Substitutions in a minibinder against a DUF309 protein

The target is a DUF309 domain-containing protein from Uabimicrobium amorphum: MSNLPICSNMPRLIPERPFPPYRYVNGLNPHPIKDPRGHSYGSQEPMYSQEYLDPDNWQQNKDYLYGIDLYHHGYFWESHEAWEGLWNAYGRETIPGKFMQGLIQNAAAQIKLHKKQLSGVCSLSKKSWANLTVVSDCLQRNDRNNFMGISITELFSEMKRCYKPFWNGTPNFSNVVIPILRIHNP

The starting binder is a 94-residue helical miniprotein: MDEFERLLEEARRKASDRREAKRIIDRLFDYARRRGLLRDYAKVYALEYELFGDRAAYEKARNYAESYKKATRMSEEEFRRLLDEIFERARRRR

Folding the sequences together gives this model.
């Protein structure tokens, strides 16, 4: 049995959406979209309205919140996929785009951590940090700390706790607790 | 002309009234936040440099332009052109 570093006791944000039947790991399961046996084979790319994409309307963004549920329960590839549509819709040149990219890269770093791929853990976590720093800088100019319900300073603290041993060259791949994406409801 | 562009020009017209120009700049940053565009942040910081000679604002404007460059994967030539566009009025007065 895999000892995934997950937070399975986290309350679901979108409890009505069931999880996929398996957590995708390259080389261990069918590719969810490309393989006819995959749990998401034949799925269509979503289309989003501007109202749905509005970062201030994040509480109604079910794909965003479902991605958080997936992430907390160890569905790291699936959380990456749930957020990728949003990332594409926001665009790379936007603050929400930078935020989504940061979350996607953090989930990807956890995939590398599960595979014990030190170089990938370091690279992706640092890229995630850099993108979230842009978000943090924008928030600080407007005296804000939260973006789409997430405290950026709290997320940096969680990422530092998780990744600092890897950055410092003293990694322990056992019993790693993922960076928590805690939602703060207004 | 959209509200963001209108506010940019209003801040320029009010430059001799430093308190009012700074209030308009605060509104511009709120617009930049709501629209979420990296390029808009670069423009507003460049305006602060243009109006007040704020060297820290100059560095911030360049930093946001760099983030935009990376996000759009533009060439060094395109980036130089972007910087020229963003700092056009400050450059004419400097």
């Amino acid at each position: 049995m895999s000892n995934l570093p997950i937070c399975s006791n986290m309350p679901r944000l979108i409890p009505e959406r069931p999880f996929p039947p398996y957590r995708y790991v390259n080389g261990l399961n069918p590719h969810p979209i490309k393989d006819p046996r995959g749990h998401s084979y034949g799925s269509q790319e979503p289309m989003y309205s501007q109202e749905y994409l509005d970062p201030d309307n994040w509480q109604q963004n079910k794909d965003y919140l479902y991605g958080i549920d997936l992430y907390h329960h160890g569905y790291f590839w699936e959380s990456h996929e749930a957020w990728e549509g949003l990332w594409n819709a926001y665009g790379r040149e936007t603050i929400p785009g930078k935020f989504m990219q940061g979350l996607i890269q953090n989930a990807a770093a956890q995939i590398k951590l599960h595979k014990k791929q030190l170089s990938g853990v370091c690279s992706l976590s640092k890229k995630s940090w850099a993108n979230l720093t842009v978000v943090s800088d924008c928030l600080q100019r407007n005296d804000r700390n939260n973006f789409m319900g997430i405290s950026i300073t709290e997320l940096f603290s969680e990422m530092k706790r998780c990744y600092k041993p890897f950055w410092n060259g003293t990694p322990n791949f056992s019993n790693v607790v993922i960076p928590i994406l805690r939602i703060h409801n207004p | 002309m959209d509200e963001f562009e209108r506010l940019l020009e209003e801040a320029r017209r009010k430059a001799s009234d430093r308190r009012e120009a700074k209030r308009i700049i605060d509104r511009l940053f709120d617009y930049a936040r709501r629209r979420g565009l990296l390029r808009d942040y670069a423009k507003v910081y460049a305006l602060e440099y243009e109006l007040f000679g704020d060297r820290a604002a100059y560095e911030k404007a360049r930093n946001y332009a760099e983030s935009y460059k990376k996000a759009t994967r533009m060439s060094e030539e395109e980036f130089r052109r972007l910087l020229d566009e963003i700092f056009e009025r400050a450059r004419r007065r400097r």

The site includes two helical stretches of the target, one bearing Ile95 and Lys98, the other Val134, Asp137, Cys138, Arg141 and Asn142. Target loops add Asp56, Arg92, Glu93 and Arg144. The binder meets them with its second, third and fourth helices. Every structure and every judgment of binding here is computed, not measured. Each round modifies the parent sequence, meaning the best design so far.

Round 1 makes R33Q in helix 2. Binder Arg33 forms a salt bridge with target Asp56 and lies against Asn142 and Arg144, despite sharing the latter's charge. After R33Q, the predicted affinity is much lower. Gln33 hydrogen bonds to Asn142 and Arg144, but these bonds apparently cannot replace the salt bridge and the larger side chain. The parent stays.

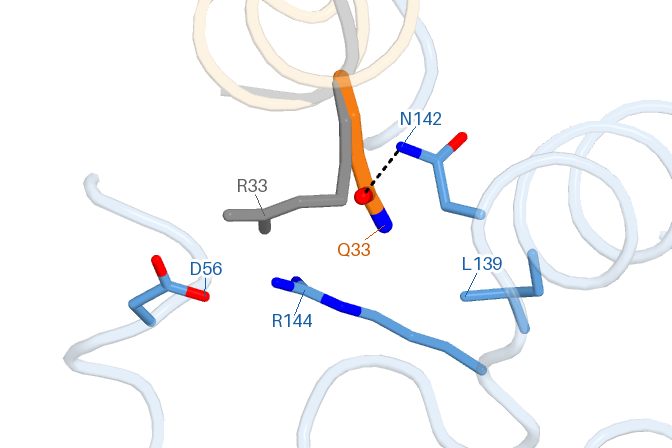
R33Q beside target Asp56, Asn142 and Arg144, with the old side chain gray, the new one orange and target residues blue. Here and below, any dashes link polar atoms that lie close in one sampled model; the text follows the consensus of the predictions, so the two can differ.

Round 2 tries D30Y + Y64E. Binder Asp30 grazes target Asn142, while Tyr64, in helix 4, hydrogen bonds to the backbone of target Cys138. My read of the prediction is a large loss in affinity. No reliable binding pose emerges, and the pair is dropped. Glutamate cannot donate tyrosine's hydrogen bond and might repel target Asp137, though the bulk of Tyr30 could also be responsible.

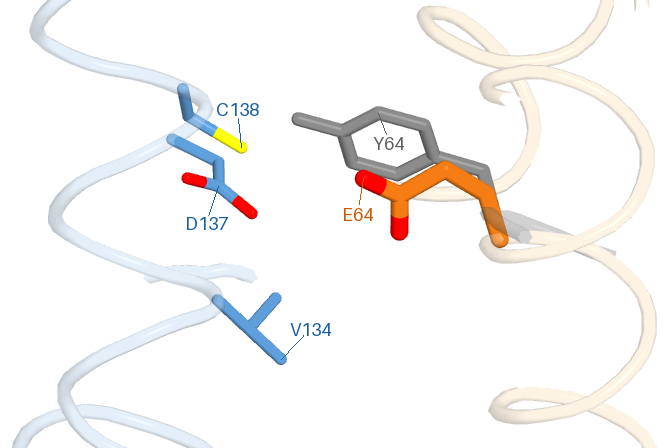
Y64E laid onto the parent's pose, near target Val134, Asp137 and Cys138.

Round 3 makes R33F + R34K. Binder Arg33 again starts against target Asp56, Asn142 and Arg144, while Arg34 has no stable partner. Once both are in place, the binder is predicted to hold the target more tightly. Phe33 rests against target Leu139, Asn142, Arg144 and Phe147; Lys34 makes no lasting contact in this model. The ring probably helps by covering nonpolar surface and removing a repulsion, although its effect is not isolated. This becomes the parent sequence.

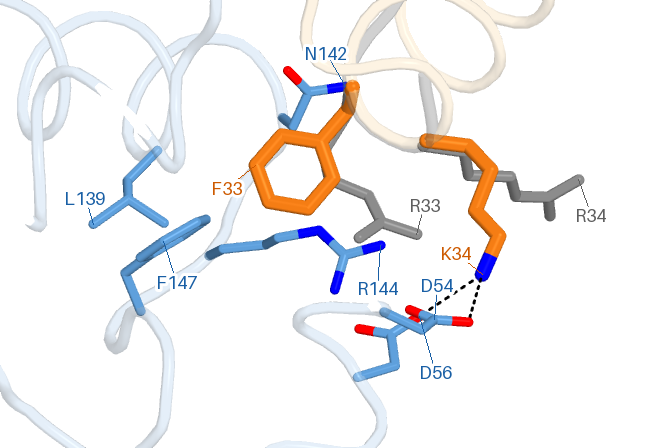
R33F + R34K among target Asp54, Asp56, Leu139, Asn142, Arg144 and Phe147.

Round 4 tests L8M + N63Y, in helices 1 and 4. Neither original residue touches the target consistently. The computed verdict is a gain. Tyr63 reaches target Val134, Met8 stays out of the interface, and a salt bridge from binder Glu48 to target Arg141 disappears. Added packing by the tyrosine is the likelier explanation, but the two are only tested together. Both carry forward.

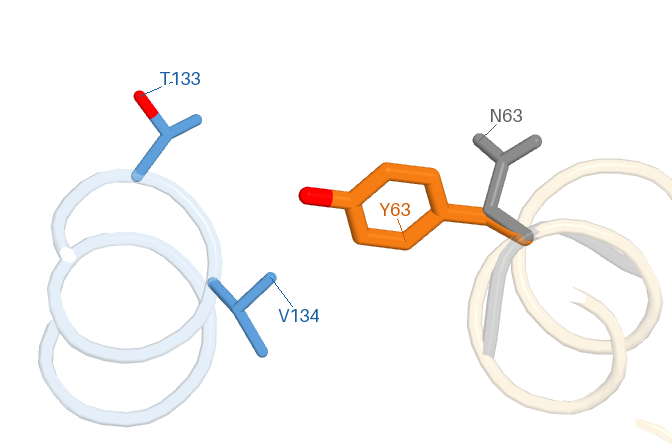
N63Y beside target Thr133 and Val134.

Round 5 makes S67V in helix 4, where the serine only brushes target Lys98 and Val134. Here is what S67V does in the model: it raises affinity. Val67 packs against Val134, while binder Leu38 gains contact with that same valine and Phe33 with target Ile95. Replacing a small polar group with a nonpolar one seems to complete a hydrophobic cluster. The parent sequence now includes Val67.

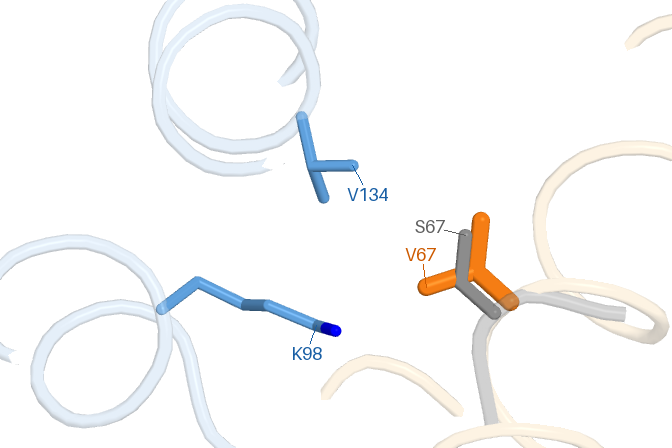
S67V next to target Lys98 and Val134.

Round 6 tries L37F + L38F. Binder Leu37, in a loop, skims target Glu93 and Thr94. Leu38, in helix 3, shares a backbone hydrogen bond with Glu93 and touches it along with Thr94, Lys98 and Val134. With this pair, the binder is expected to be on par with the parent. Phe37 settles against Glu93 and Thr94, and Phe38 additionally reaches target Ile95 and Cys138. Target Asp137 trades binder Tyr63 for Lys60 and Tyr64. The extra packing brings no evident net benefit, so the leucines remain.

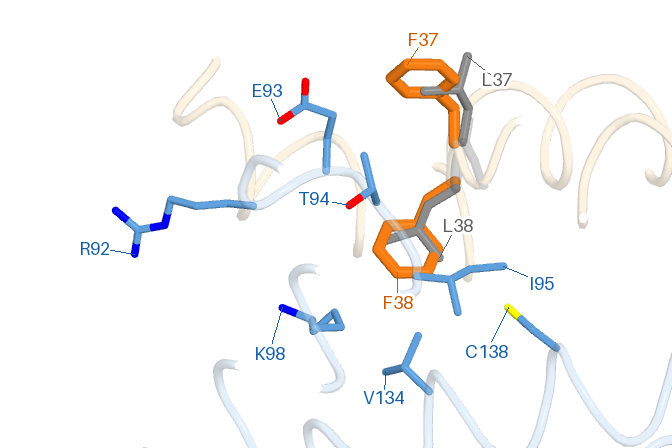
L37F + L38F near target Glu93, Thr94, Ile95, Lys98, Val134 and Cys138.

Round 7 makes Y41R + Y45F in helix 3. Binder Tyr41 lies against target Ile95 and Cys138 and hydrogen bonds to Asn142; Tyr45 leans on target Arg141. After these substitutions, predicted affinity is far lower. The model finds no convincing pose, and the variant is discarded. A charge in the largely nonpolar surroundings of position 41 is the likelier cause, though losing Tyr45's hydroxyl may contribute.

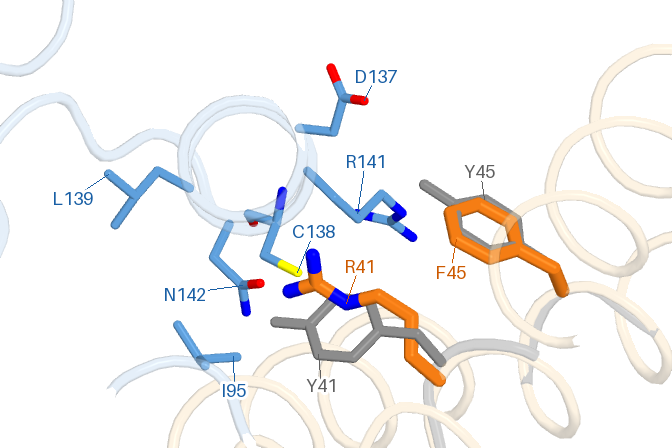
Y41R + Y45F laid onto the parent's pose, near target Ile95, Cys138, Arg141 and Asn142.

Round 8 tests Y68R + R73E. Binder Tyr68 rests on target Glu93, and Arg73, in a loop, sits near the like charge of target Arg92. The prediction reads as a probable loss in affinity. Arg68 forms a salt bridge with Glu93 and Glu73 finds no regular partner. The pose also shifts: binder Phe87 meets target Trp77 and His80, while Tyr63 loses its packing against target Asp137. That rearrangement may outweigh the better charge pairing. The parent is kept.

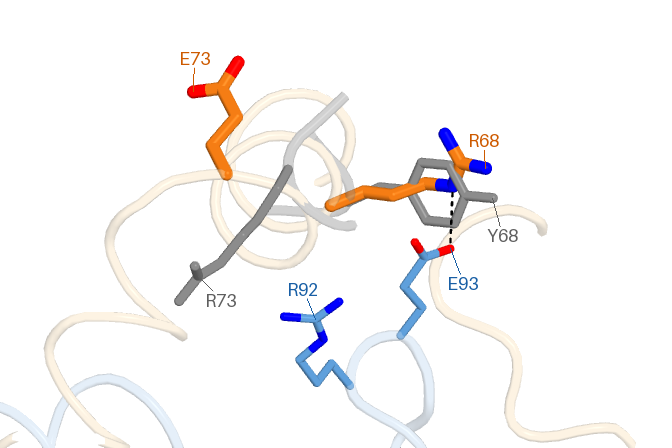
Y68R + R73E with target Arg92 and Glu93.

Round 9 makes D30N, where the parent's aspartate now hydrogen bonds to target Asn142. Once it is in place, the binder is predicted to bind as before. Asn30 preserves the bond, suggesting that the negative charge is dispensable. Asp30 stays.

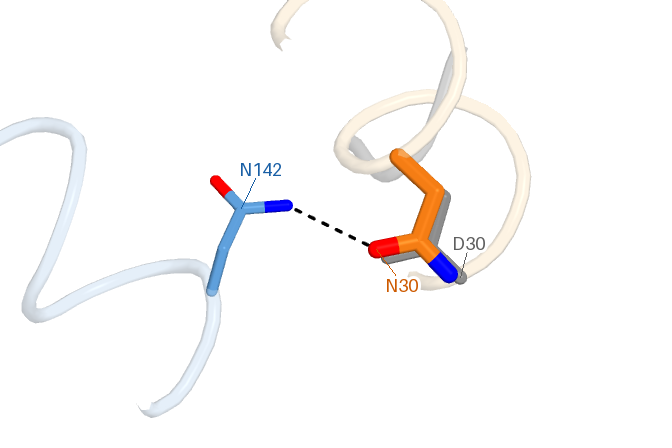
D30N beside target Asn142.

Round 10 tries F33V + L38A. Binder Phe33 covers target Ile95, Leu139, Asn142, Arg144 and Phe147, while Leu38 spans target Glu93, Thr94, Lys98 and Val134. The computed verdict is a large loss. No dependable pose remains. Shrinking both side chains presumably leaves gaps in the hydrophobic packing, though their shares cannot be separated. Neither substitution is kept.

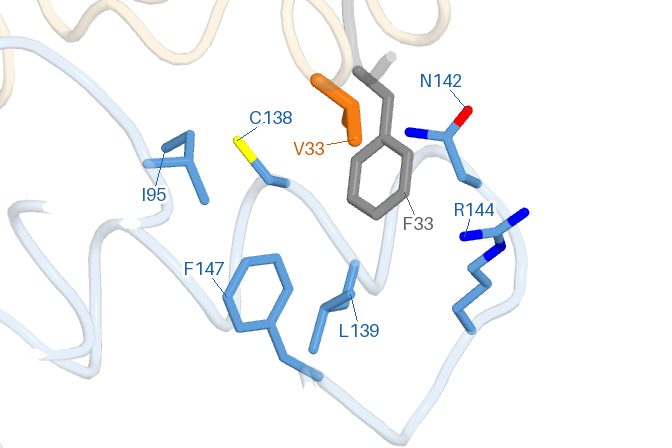
F33V near target Ile95, Leu139, Asn142, Arg144 and Phe147.

Round 11 makes F29W in helix 2. Binder Phe29 lies against target Arg141, and its backbone hydrogen bonds to Asn142. In the model, F29W leaves affinity essentially unchanged. Trp29 retains both interactions, probably because it offers arginine a similar flat face. The binder's Asp26 salt bridge to Arg141, Asp30 bond to Asn142 and Phe33 contact with target Ile95 lapse without apparent cost. The parent stands.

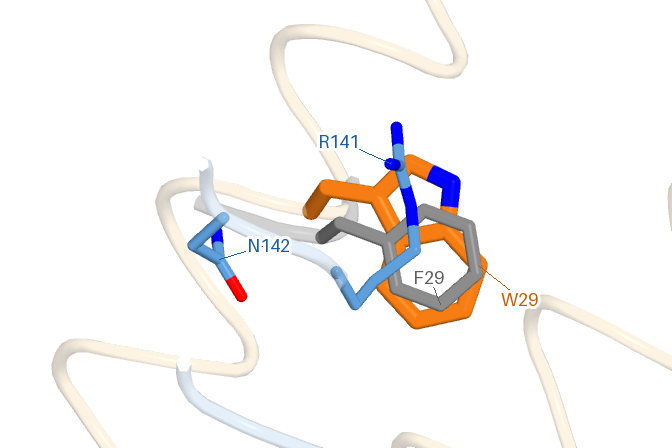
F29W with target Arg141 and Asn142.

Round 12 tests F29Y + Y68H, changing the binder rings that meet target Arg141 and Glu93, respectively. This variant is predicted to be about as good a binder as the parent. Tyr29 and His68 keep the old contacts, so both positions appear to accept another aromatic ring. The pair is not carried forward.

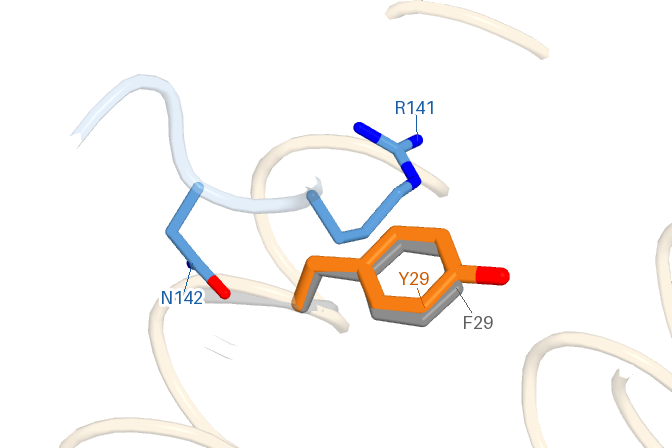
F29Y with target Arg141 and Asn142.

Round 13 makes F29Y alone, again replacing the phenylalanine that meets target Arg141 and Asn142. After F29Y, the expected affinity is about the same. Tyr29 holds those contacts, though binder Phe33 loses touch with target Ile95. The hydroxyl seems to add nothing, and by comparison Y68H also looks roughly neutral. Phe29 remains.

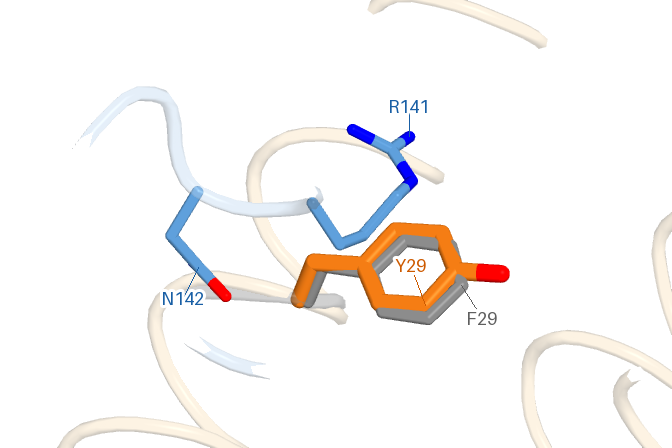
F29Y on its own, beside target Arg141 and Asn142.

Round 14 tries F33E + G36Q. Binder Phe33 occupies the patch around target Leu139 and Phe147, and Gly36, in a loop, makes a backbone hydrogen bond to target Ile95. I read this prediction as a steep loss in affinity. Glu33 forms a salt bridge with target Arg144 and a hydrogen bond to Asn142, but abandons Ile95, Leu139 and Phe147. Gln36 keeps the backbone bond and touches target Pro55 and Pro96. Binder Asp30 and Tyr41 lose their bonds to Asn142, and Leu38 leaves target Val134. As in round 1, polar bonds seem a poor substitute for broad coverage at position 33, though replacing glycine may also strain the loop. The parent is retained.

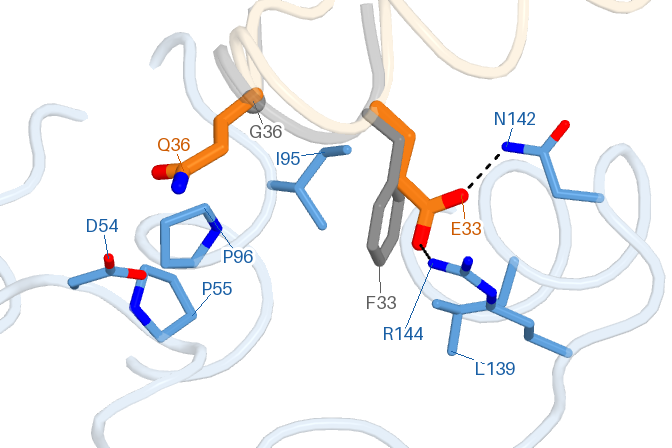
F33E + G36Q among target Pro55, Ile95, Pro96, Leu139, Asn142 and Arg144.

Round 15 makes K60N + A71E in helix 4. Binder Lys60 just reaches target Asp137, and Ala71 touches target Arg92 and Glu93. Once both are introduced, the binder is predicted to bind much as before. Asn60 has no stable contact, while Glu71 keeps alanine's partners and adds a salt bridge to target Lys98. That bridge may be too exposed to matter, or may be offset at position 60. The parent is unchanged.

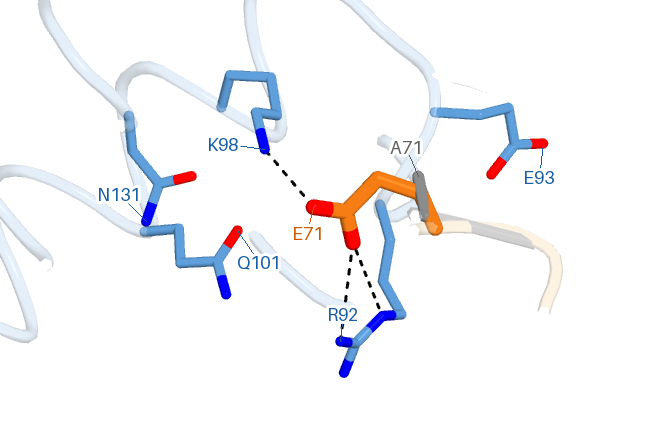
A71E near target Arg92, Glu93 and Lys98.

The best design comes from round 5, carries L8M + R33F + R34K + N63Y + S67V, and is predicted to bind far better than the start: MDEFERLMEEARRKASDRREAKRIIDRLFDYAFKRGLLRDYAKVYALEYELFGDRAAYEKARYYAEVYKKATRMSEEEFRRLLDEIFERARRRR

In its confidently modelled interface, binder Lys34 forms salt bridges with target Asp54 and Asp56, and Tyr63 packs against and hydrogen bonds to target Asp137. Neither interaction is evident when those residues first enter.

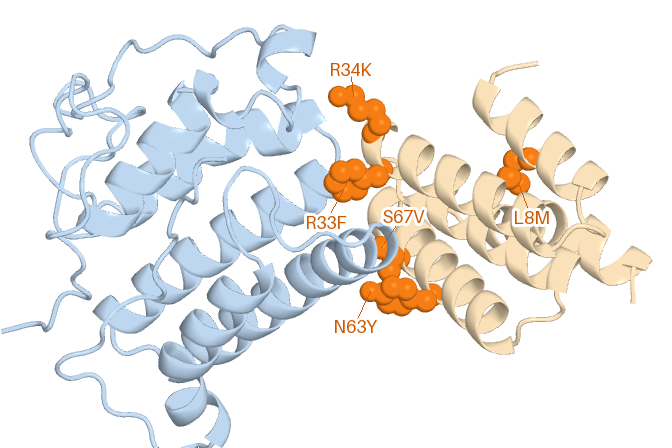
The final complex, with the target pale blue, the binder pale orange and side chains that differ from the start as orange spheres.

For this target, the predictions favor a large aromatic at binder position 33, over target Leu139 and Phe147, and nonpolar side chains around target Val134: valine at 67, and leucine or phenylalanine at 38. They support tyrosine at 63 and retaining Gly36, Tyr41, Tyr45 and Tyr64, although those positions change only in pairs. Position 29 accepts phenylalanine, tyrosine or tryptophan against target Arg141, position 30 aspartate or asparagine, and position 68 tyrosine or histidine. The predictions argue against glutamine or glutamate at 33, shrinking 33 and 38 together, and trading interface tyrosines for charged residues, even when a new salt bridge results.